The target is a bacterial acyl-CoA transferase.

Target sequence: MSQRENAIGAVFAVLGQLSLVTMVKRNAALPERIADHAMAILRDGEMGEPEVSLSPLTYHWQHQVAIELFVADPDAAARDSRMDGLLTELASLIEADRTLAGVVEYAEIGQPKFDELAPEGTSGIKACLLPVVLHYSSSGPLN

Starting binder sequence: SDKEEKEKKEKMIEVLREKIRINEEMKEEAKKKGGKKGAKEAIAALEMQIRLLEYVIRRIEKELQ

In silico complex, binder last:
Amino acid sequence: MSQRENAIGAVFAVLGQLSLVTMVKRNAALPERIADHAMAILRDGEMGEPEVSLSPLTYHWQHQVAIELFVADPDAAARDSRMDGLLTELASLIEADRTLAGVVEYAEIGQPKFDELAPEGTSGIKACLLPVVLHYSSSGPLN
Amino acid sequence: SDKEEKEKKEKMIEVLREKIRINEEMKEEAKKKGGKKGAKEAIAALEMQIRLLEYVIRRIEKELQ
Repeated sequence: MSQRENAIGAVFAVLGQLSLVTMVKRNAALPERIADHAMAILRDGEMGEPEVSLSPLTYHWQHQVAIELFVADPDAAARDSRMDGLLTELASLIEADRTLAGVVEYAEIGQPKFDELAPEGTSGIKACLLPVVLHYSSSGPLN
Repeated sequence: SDKEEKEKKEKMIEVLREKIRINEEMKEEAKKKGGKKGAKEAIAALEMQIRLLEYVIRRIEKELQ
């Protein structure tokens, strides 16, 4: 299994530990309905340009993945509170071990970006995009 | 009436679709500015916003059935 797949898998495993999330998906479309709980979608994102070192030949990646969090609730204050709880728990998990069980050299949490839609006749949805940069190395671009 | 309520929902869908078109244009403009880290984060955010708009449109369309 490539180091890329290991790194993405490590983030996916962290999302699976979130106690407030009922569904974790990878590169998925939104379902027909988001339940009155929380959902996370991991996007593979962009590997970027590696830094290459020699002796031995090593590719050093700063791979940006994106974590999308969605909270559905008719009450705006509840959406805000539940989103904050998700981000707080996620930060705690990553800060406790930025190597993600030794799979990456370092996981770097980026700035969250928020959006919200609550048209009349629908349950409101609050969303967050959280970029995460995974620092890992490989012996080649596909390894 | 049911006719008026349907027309309001159809107009809301049109507004949301226009917002999608604007976000797609913004995304294409961000791609033209190159591969800076800020551009990648902006593109990712626009893509999430488009998916959220599409979700809300589907919810409204379901109510028209």

All structures and effects described here came from prediction rather than measurement, and real binding may differ.

The first variant was Lys40Glu/Ala44Asp/Met48Tyr, on the binder's second helix. Lys40 had rested against the target's Glu46, Ala44 against Leu129, and Met48 against strand residues Glu68, Phe70, Ala127, Cys128 and Leu129. The mutations were predicted to compromise affinity severely, leaving no reliable pose. An acid beside Glu46, a charge against Leu129 and a rigid ring replacing methionine could each have contributed.

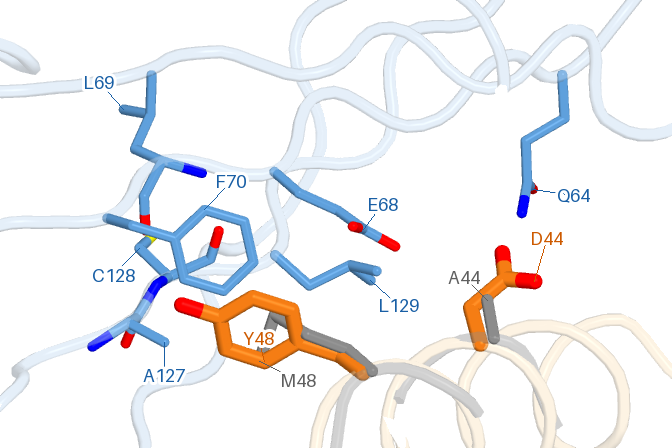
Met48Tyr and Ala44Asp laid onto the earlier pose near the target's Phe70 and Leu129, with old side chains gray, new ones orange and target residues blue. In every panel, a dashed line is a polar contact in that particular model; the description keeps to bonds found in a majority of the models.

Arg51Val/Tyr55Lys/Arg59Gln was also made from the starting design. Arg51 had formed a salt bridge with the target's Glu68, close to Arg43, while Arg59 lay against Arg33. Tyr55 had packed on Leu30, Arg33, Ile34 and Ile125 and hydrogen-bonded to the Ile34 backbone. The predicted call was sharply reduced binding. The binder had no convincing placement, perhaps because it lost both the salt bridge and the aromatic ring.

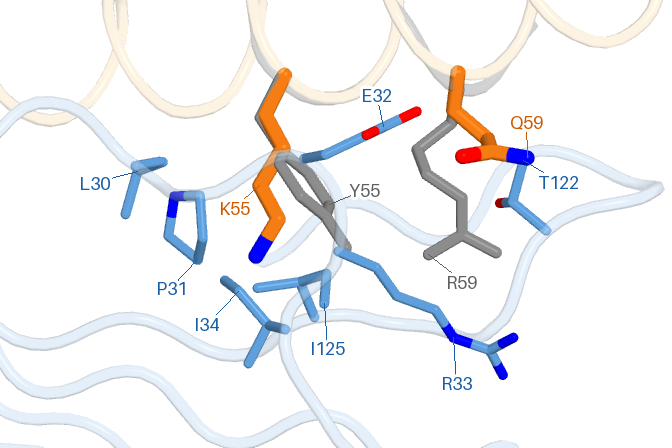
Tyr55Lys and Arg59Gln laid onto the earlier pose beside the target's Leu30, Arg33 and Ile34.

Met48Ser/Arg51Asn/Leu52His replaced Met48 and Arg51 along with Leu52, which had contacted the target's Phe70, Asp115, Leu117 and Ile125. The prediction: a far worse binder, with no dependable pose. Polar side chains probably made poor partners for this largely hydrophobic stretch of strands.

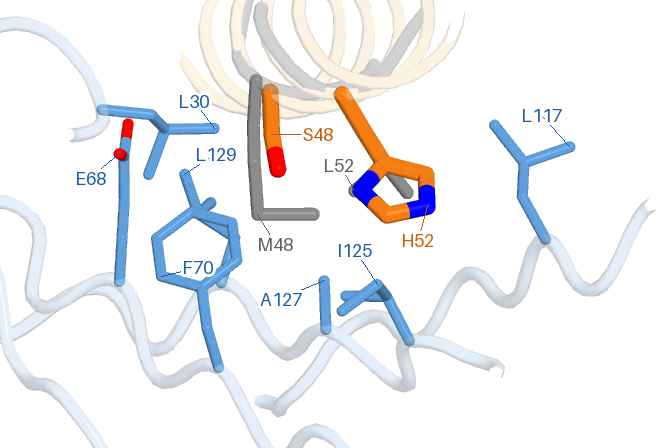
Leu52His and Met48Ser laid onto the earlier pose near the target's Phe70, Leu117 and Leu129.

Arg51Tyr/Leu52Phe put aromatic rings where the binder had met the target's Glu68 and the patch around Phe70. When it was evaluated, the computed call was strongly unfavorable. No trustworthy complex emerged, which suggested that hydrophobicity was not enough: the rings may have been too bulky, and tyrosine could not supply the salt bridge.

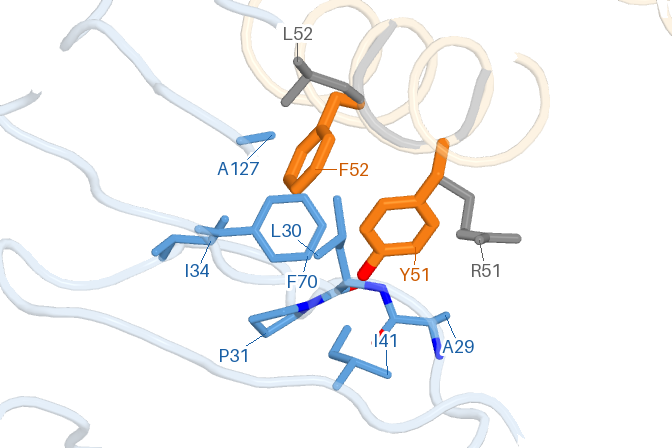
Leu52Phe and Arg51Tyr laid onto the earlier pose near the target's Leu30 and Phe70.

Lys40Gln/Leu52Met changed the residue beside the target's Glu46 and the leucine on the Phe70 patch. The pair was predicted to boost affinity, and became the current lead. Gln40 stayed against Glu46, while Met52 kept the leucine's partners and added Glu116 and Ala127. The binder's Gln49 also gained a hydrogen bond to Asp115, and its Ile60 reached Thr122. Methionine's flexibility may have helped, though neither mutation was tested alone.

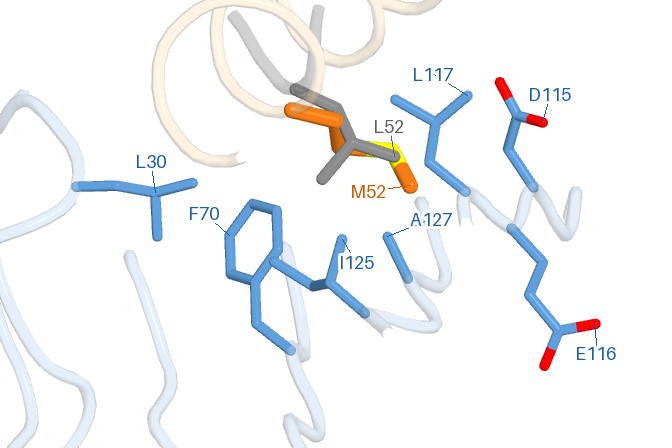
Leu52Met among the target's Phe70, Glu116, Leu117, Ile125 and Ala127.

Next came Met52Phe/Lys62Glu, which altered that methionine and a lysine salt-bridged to the target's Glu32. Binding was predicted to fall steeply from that of the current lead, and the pose became uncertain. Phenylalanine may again have fitted poorly, and Glu62 would have turned an attraction into a repulsion.

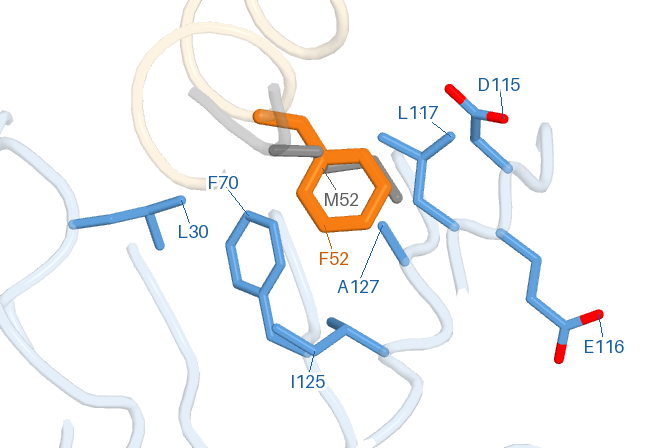
Met52Phe with the target's Phe70, Leu117 and Ile125.

Lys37Leu/Met52Leu/Leu53Arg restored leucine on the Phe70 patch and replaced Lys37, which had only grazed the target's Gln64, and Leu53, which had packed on Leu117. The prediction: a better binder, which took over as the current lead. Leu37 settled on Gln64 and Arg53 formed a salt bridge with Asp115, while the binder's Leu16 and Glu41 reached Leu117 and Pro131 respectively. These gains apparently outweighed the narrower contacts of Leu52 and the loss of hydrogen bonds from the binder's Gln49 and Arg58.

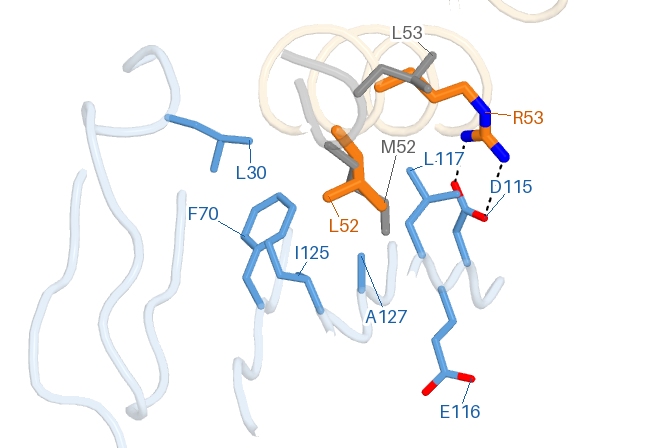
Met52Leu and Leu53Arg near the target's Asp115, Leu117 and Ile125.

In Ala45Ile/Leu52Ile, the alanine had just brushed the target's Lys113 and Leu129, and the leucine had packed on Asp115, Leu117 and Ile125. The computed effect on binding was unfavorable. Ile45 met Lys113 and Ile52 exchanged Leu117 for Phe70, but the binder's Leu37, Glu41 and Met48 lost their contacts with Gln64, Pro131 and Glu68. The beta-branched side chains may have shifted the helix, at a cost that Arg58's recovered hydrogen bonds did not repay.

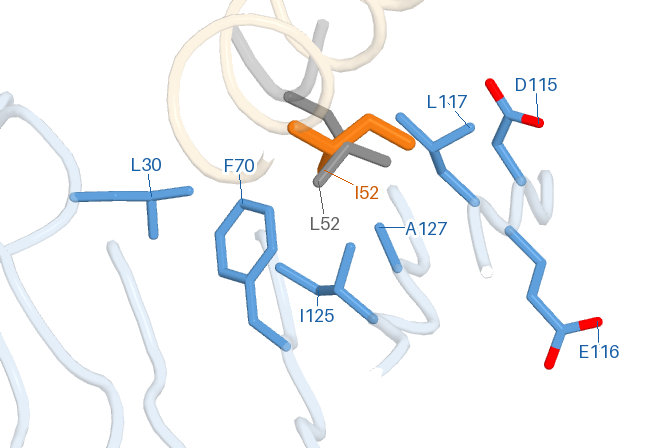
Leu52Ile near the target's Phe70, Leu117 and Ile125.

Leu37Phe/Arg51Leu/Lys62Asn removed the leucine on the target's Gln64 and the residues bridging to Glu68 and Glu32. These mutations were expected to compromise affinity. Phe37 found no stable partner, Leu51 packed on Ala29, Leu30 and Phe70, and Asn62 hydrogen-bonded to Glu32. The new contacts seemingly fell short of the salt bridges they replaced, and the binder's Leu52 also slipped off Leu117.

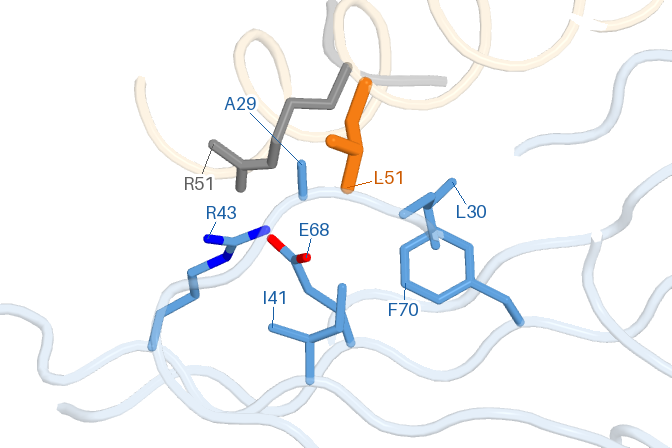
Arg51Leu among the target's Leu30, Arg43, Glu68 and Phe70.

In Glu41Asp/Ala45Leu/Met48Ala/Glu63Lys, Glu41 had touched the target's Lys113 and Pro131, Ala45 had skimmed Lys113 and Leu129, Met48 had spanned Phe70 to Leu129, and Glu63 had grazed Thr122. The predicted call was much weaker binding, without a credible pose. Removing most of Met48's side chain was a likely cause, although crowding at position 45 could have added to it.

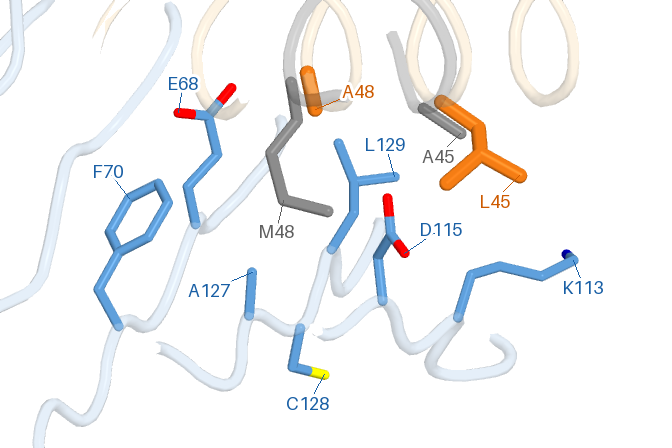
Met48Ala and Ala45Leu near the target's Phe70, Lys113 and Leu129.

Leu37His/Arg51Gln/Arg53Tyr/Arg59Trp replaced the binder's contacts with Gln64, Glu68, Asp115 and Arg33, in that order. The prediction: a far worse binder, which could not be placed with confidence. Giving up the arginines paired with the target's Glu68 and Asp115 offered a plausible explanation.

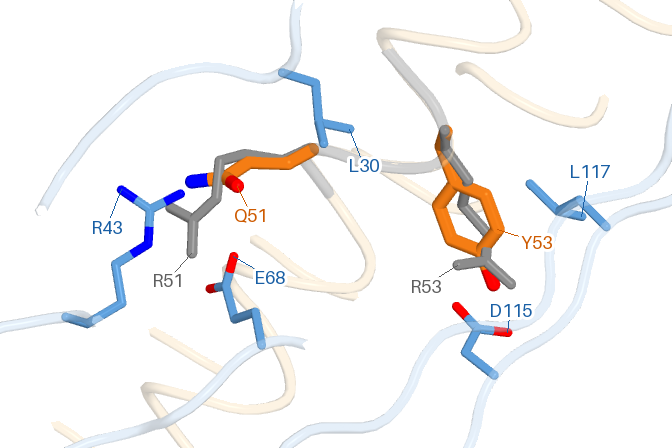
Arg51Gln and Arg53Tyr laid onto the earlier pose near the target's Glu68 and Asp115.

Leu37His/Glu41Ser/Leu52Gly/Tyr55Trp changed residues that had touched the target's Gln64, Lys113 and Pro131, Leu117 and Ile125, and the loop from Leu30 to Ile34. Its computed call was strongly unfavorable, and no clear binding mode remained. Glycine probably left a cavity and loosened the helix, while tryptophan could not have reproduced tyrosine's hydroxyl.

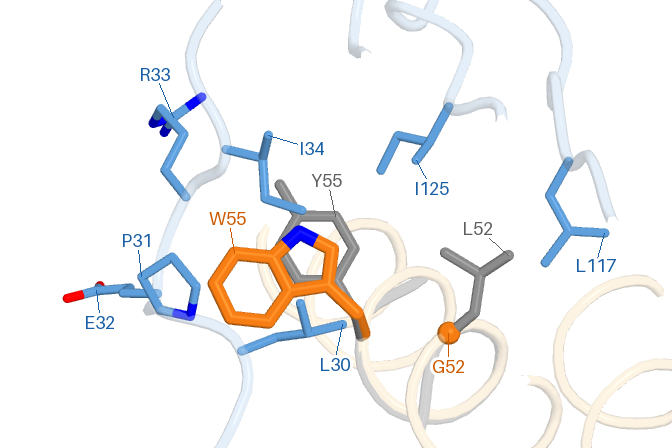
Tyr55Trp and Leu52Gly laid onto the earlier pose near the target's Ile34, Leu117 and Ile125.

In Leu37Arg/Glu41Thr/Arg59Gln/Glu63Met, Leu37 had lain on the target's Gln64, Glu41 on Lys113 and Pro131, and Arg59 on Arg33, with Glu63 just reaching Thr122. The mutations were predicted to boost affinity, making this the current lead. Arg37 formed a salt bridge with Glu108 and packed on Val133, and Thr41 added a hydrogen bond to Gln64. Gln59 hydrogen-bonded to the Glu32 backbone, removing a like-charge pairing, and Met63 covered Gly121 and Thr122. The binder's Ala45 also closed onto Lys113 and Leu129. Both ends of the interface seemed better matched, though no single mutation could be credited.

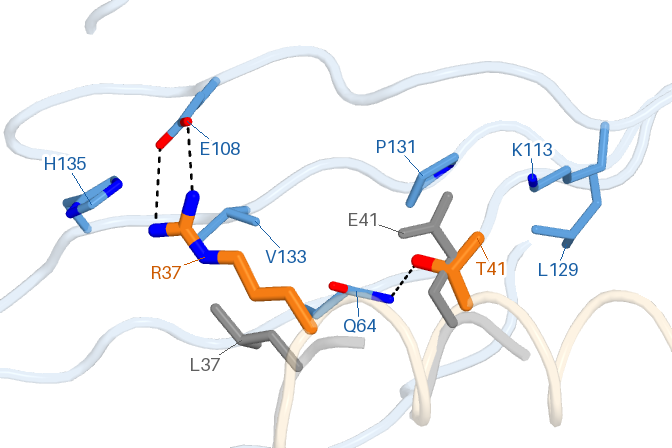
Glu41Thr and Leu37Arg near the target's Gln64, Glu108, Pro131 and Val133.

Tyr55Ser/Lys62Tyr exchanged the ring against the target's Leu30, Arg33, Ile34 and Ile125, and the lysine paired with Glu32. The predicted call was reduced binding. Ser55 retained only Leu30 of those partners and hydrogen-bonded to the Pro31 backbone, while Tyr62 made no lasting contact. Lost packing and the missing salt bridge probably shared the cost.

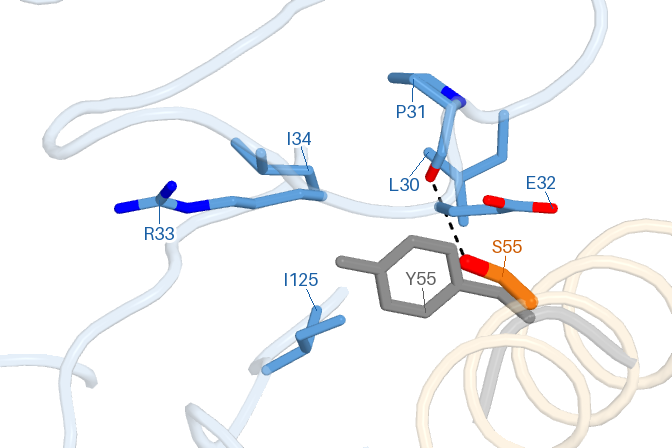
Tyr55Ser beside the target's Leu30, Pro31, Arg33 and Ile34.

Arg51Trp/Arg53Lys replaced the arginines bridging to the target's Glu68 and Asp115. The prediction: a much worse binder. Trp51 packed on Leu30, Ile34 and Phe70, and Lys53 touched Leu117 but, despite its charge, did not pair with Asp115. The distant bridge from the binder's Arg37 to Glu108 also broke, suggesting that the helix had moved.

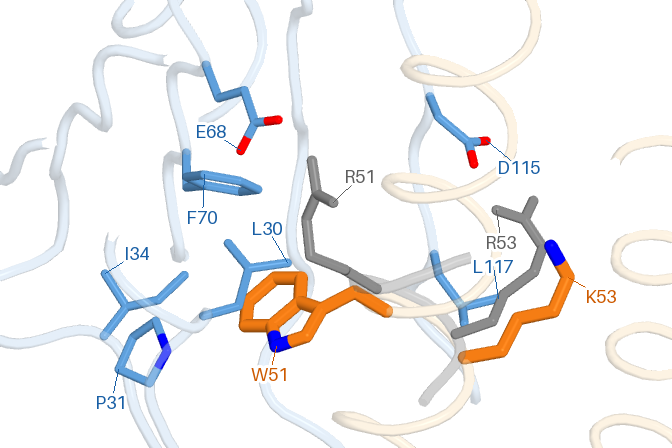
Arg51Trp and Arg53Lys near the target's Leu30, Glu68, Phe70 and Asp115.

Leu16Tyr/Tyr55Glu/Gln59His altered a first-helix leucine on the target's Leu117, the tyrosine against Leu30 and Ile34, and the glutamine bonded to the Glu32 backbone. The computed effect was strongly unfavorable, with no well-defined pose. Glutamate in the tyrosine's largely hydrophobic site was a likely culprit.

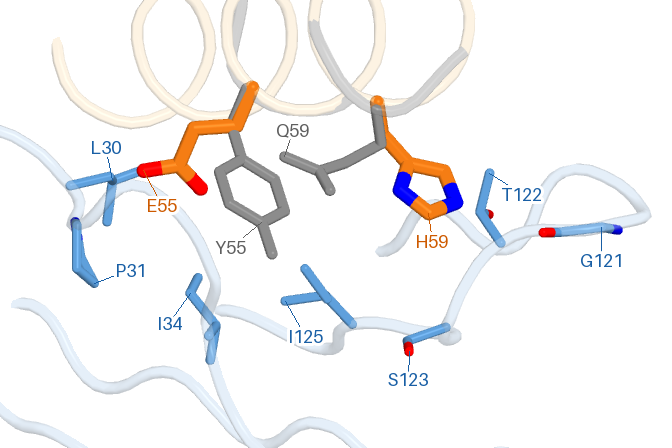
Tyr55Glu and Gln59His laid onto the earlier pose near the target's Leu30, Ile34 and Thr122.

Leu16Gln/Arg37Gln/Ala44Pro changed the binder's contacts with Leu117, with Glu108 and Val133, and with Leu129. These mutations were predicted to compromise affinity badly. Gln16 scarcely reached Leu117, and Gln37 had no consistent partner. Pro44 still touched Leu129 but probably distorted the helix, since the binder's nearby Gln40, Thr41 and Ala45 all lost interactions.

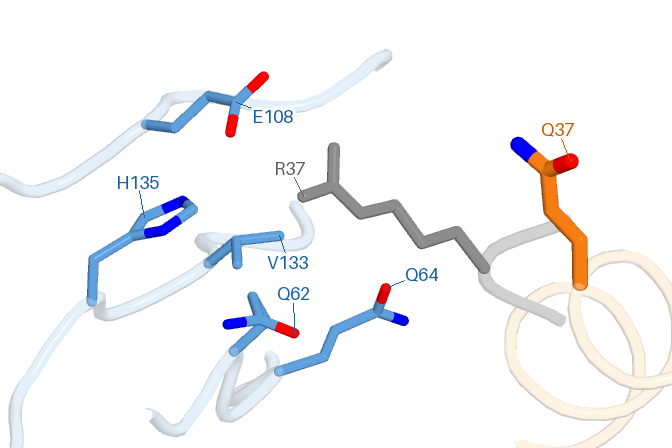
Arg37Gln near the target's Gln64, Glu108 and Val133.

Asn23His/Glu54Gln involved binder residues with no persistent contact with the target. The predicted call was essentially unchanged binding, and the current lead stayed. Neither new side chain engaged the target, which probably explained the indifference.

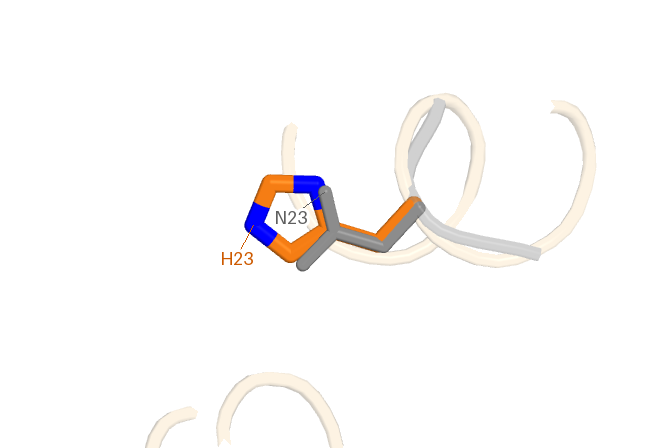
Asn23His, with no target residue close enough to be drawn.

The best design overall was therefore the Leu37Arg/Glu41Thr/Arg59Gln/Glu63Met variant. It differed from the start by Lys37Arg/Lys40Gln/Glu41Thr/Leu53Arg/Arg59Gln/Glu63Met and was predicted to bind far better, with a confidently modelled interface.

Final binder sequence: SDKEEKEKKEKMIEVLREKIRINEEMKEEAKKKGGKRGAQTAIAALEMQIRLREYVIRQIEKMLQ

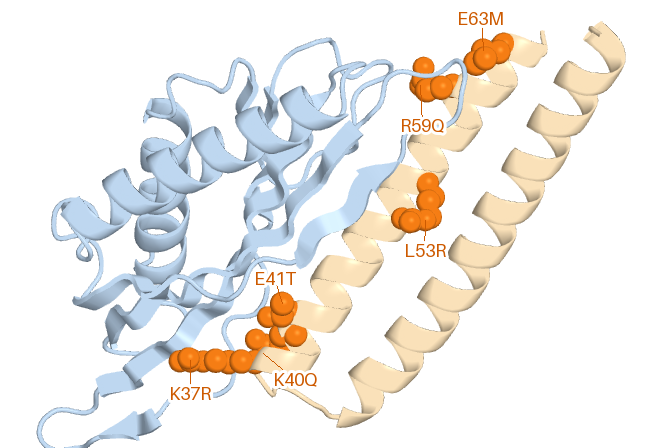
The final complex, with the target pale blue, the binder pale orange and side chains that differ from the start as orange spheres.

The predictions favored a helix with a hydrophobic center: Met48 across the target's Phe70 and Leu129, leucine or methionine at 52 against Leu117 and Ile125, and Tyr55 against the loop around Ile34. Alanines at 44 and 45 suited the close approach to Leu129, and the binder's Leu16 and Val56 covered Leu117. Around that center, they favored basic residues facing the target's acids, pairing Arg37 with Glu108, Arg51 with Glu68, Arg53 with Asp115 and Lys62 with Glu32. Neutral hydrogen-bonding residues at 41 and 59 and methionine at 63 completed the interface.

Because mutations came in groups, the cautions belong to combinations. Predicted binding fell in every variant that replaced Met48, Arg51 or Tyr55, put a ring, isoleucine or glycine at 52, enlarged Ala44 or Ala45, or removed Lys62. The predictions thus favored keeping the center intact and adding polar partners and packing at its edges.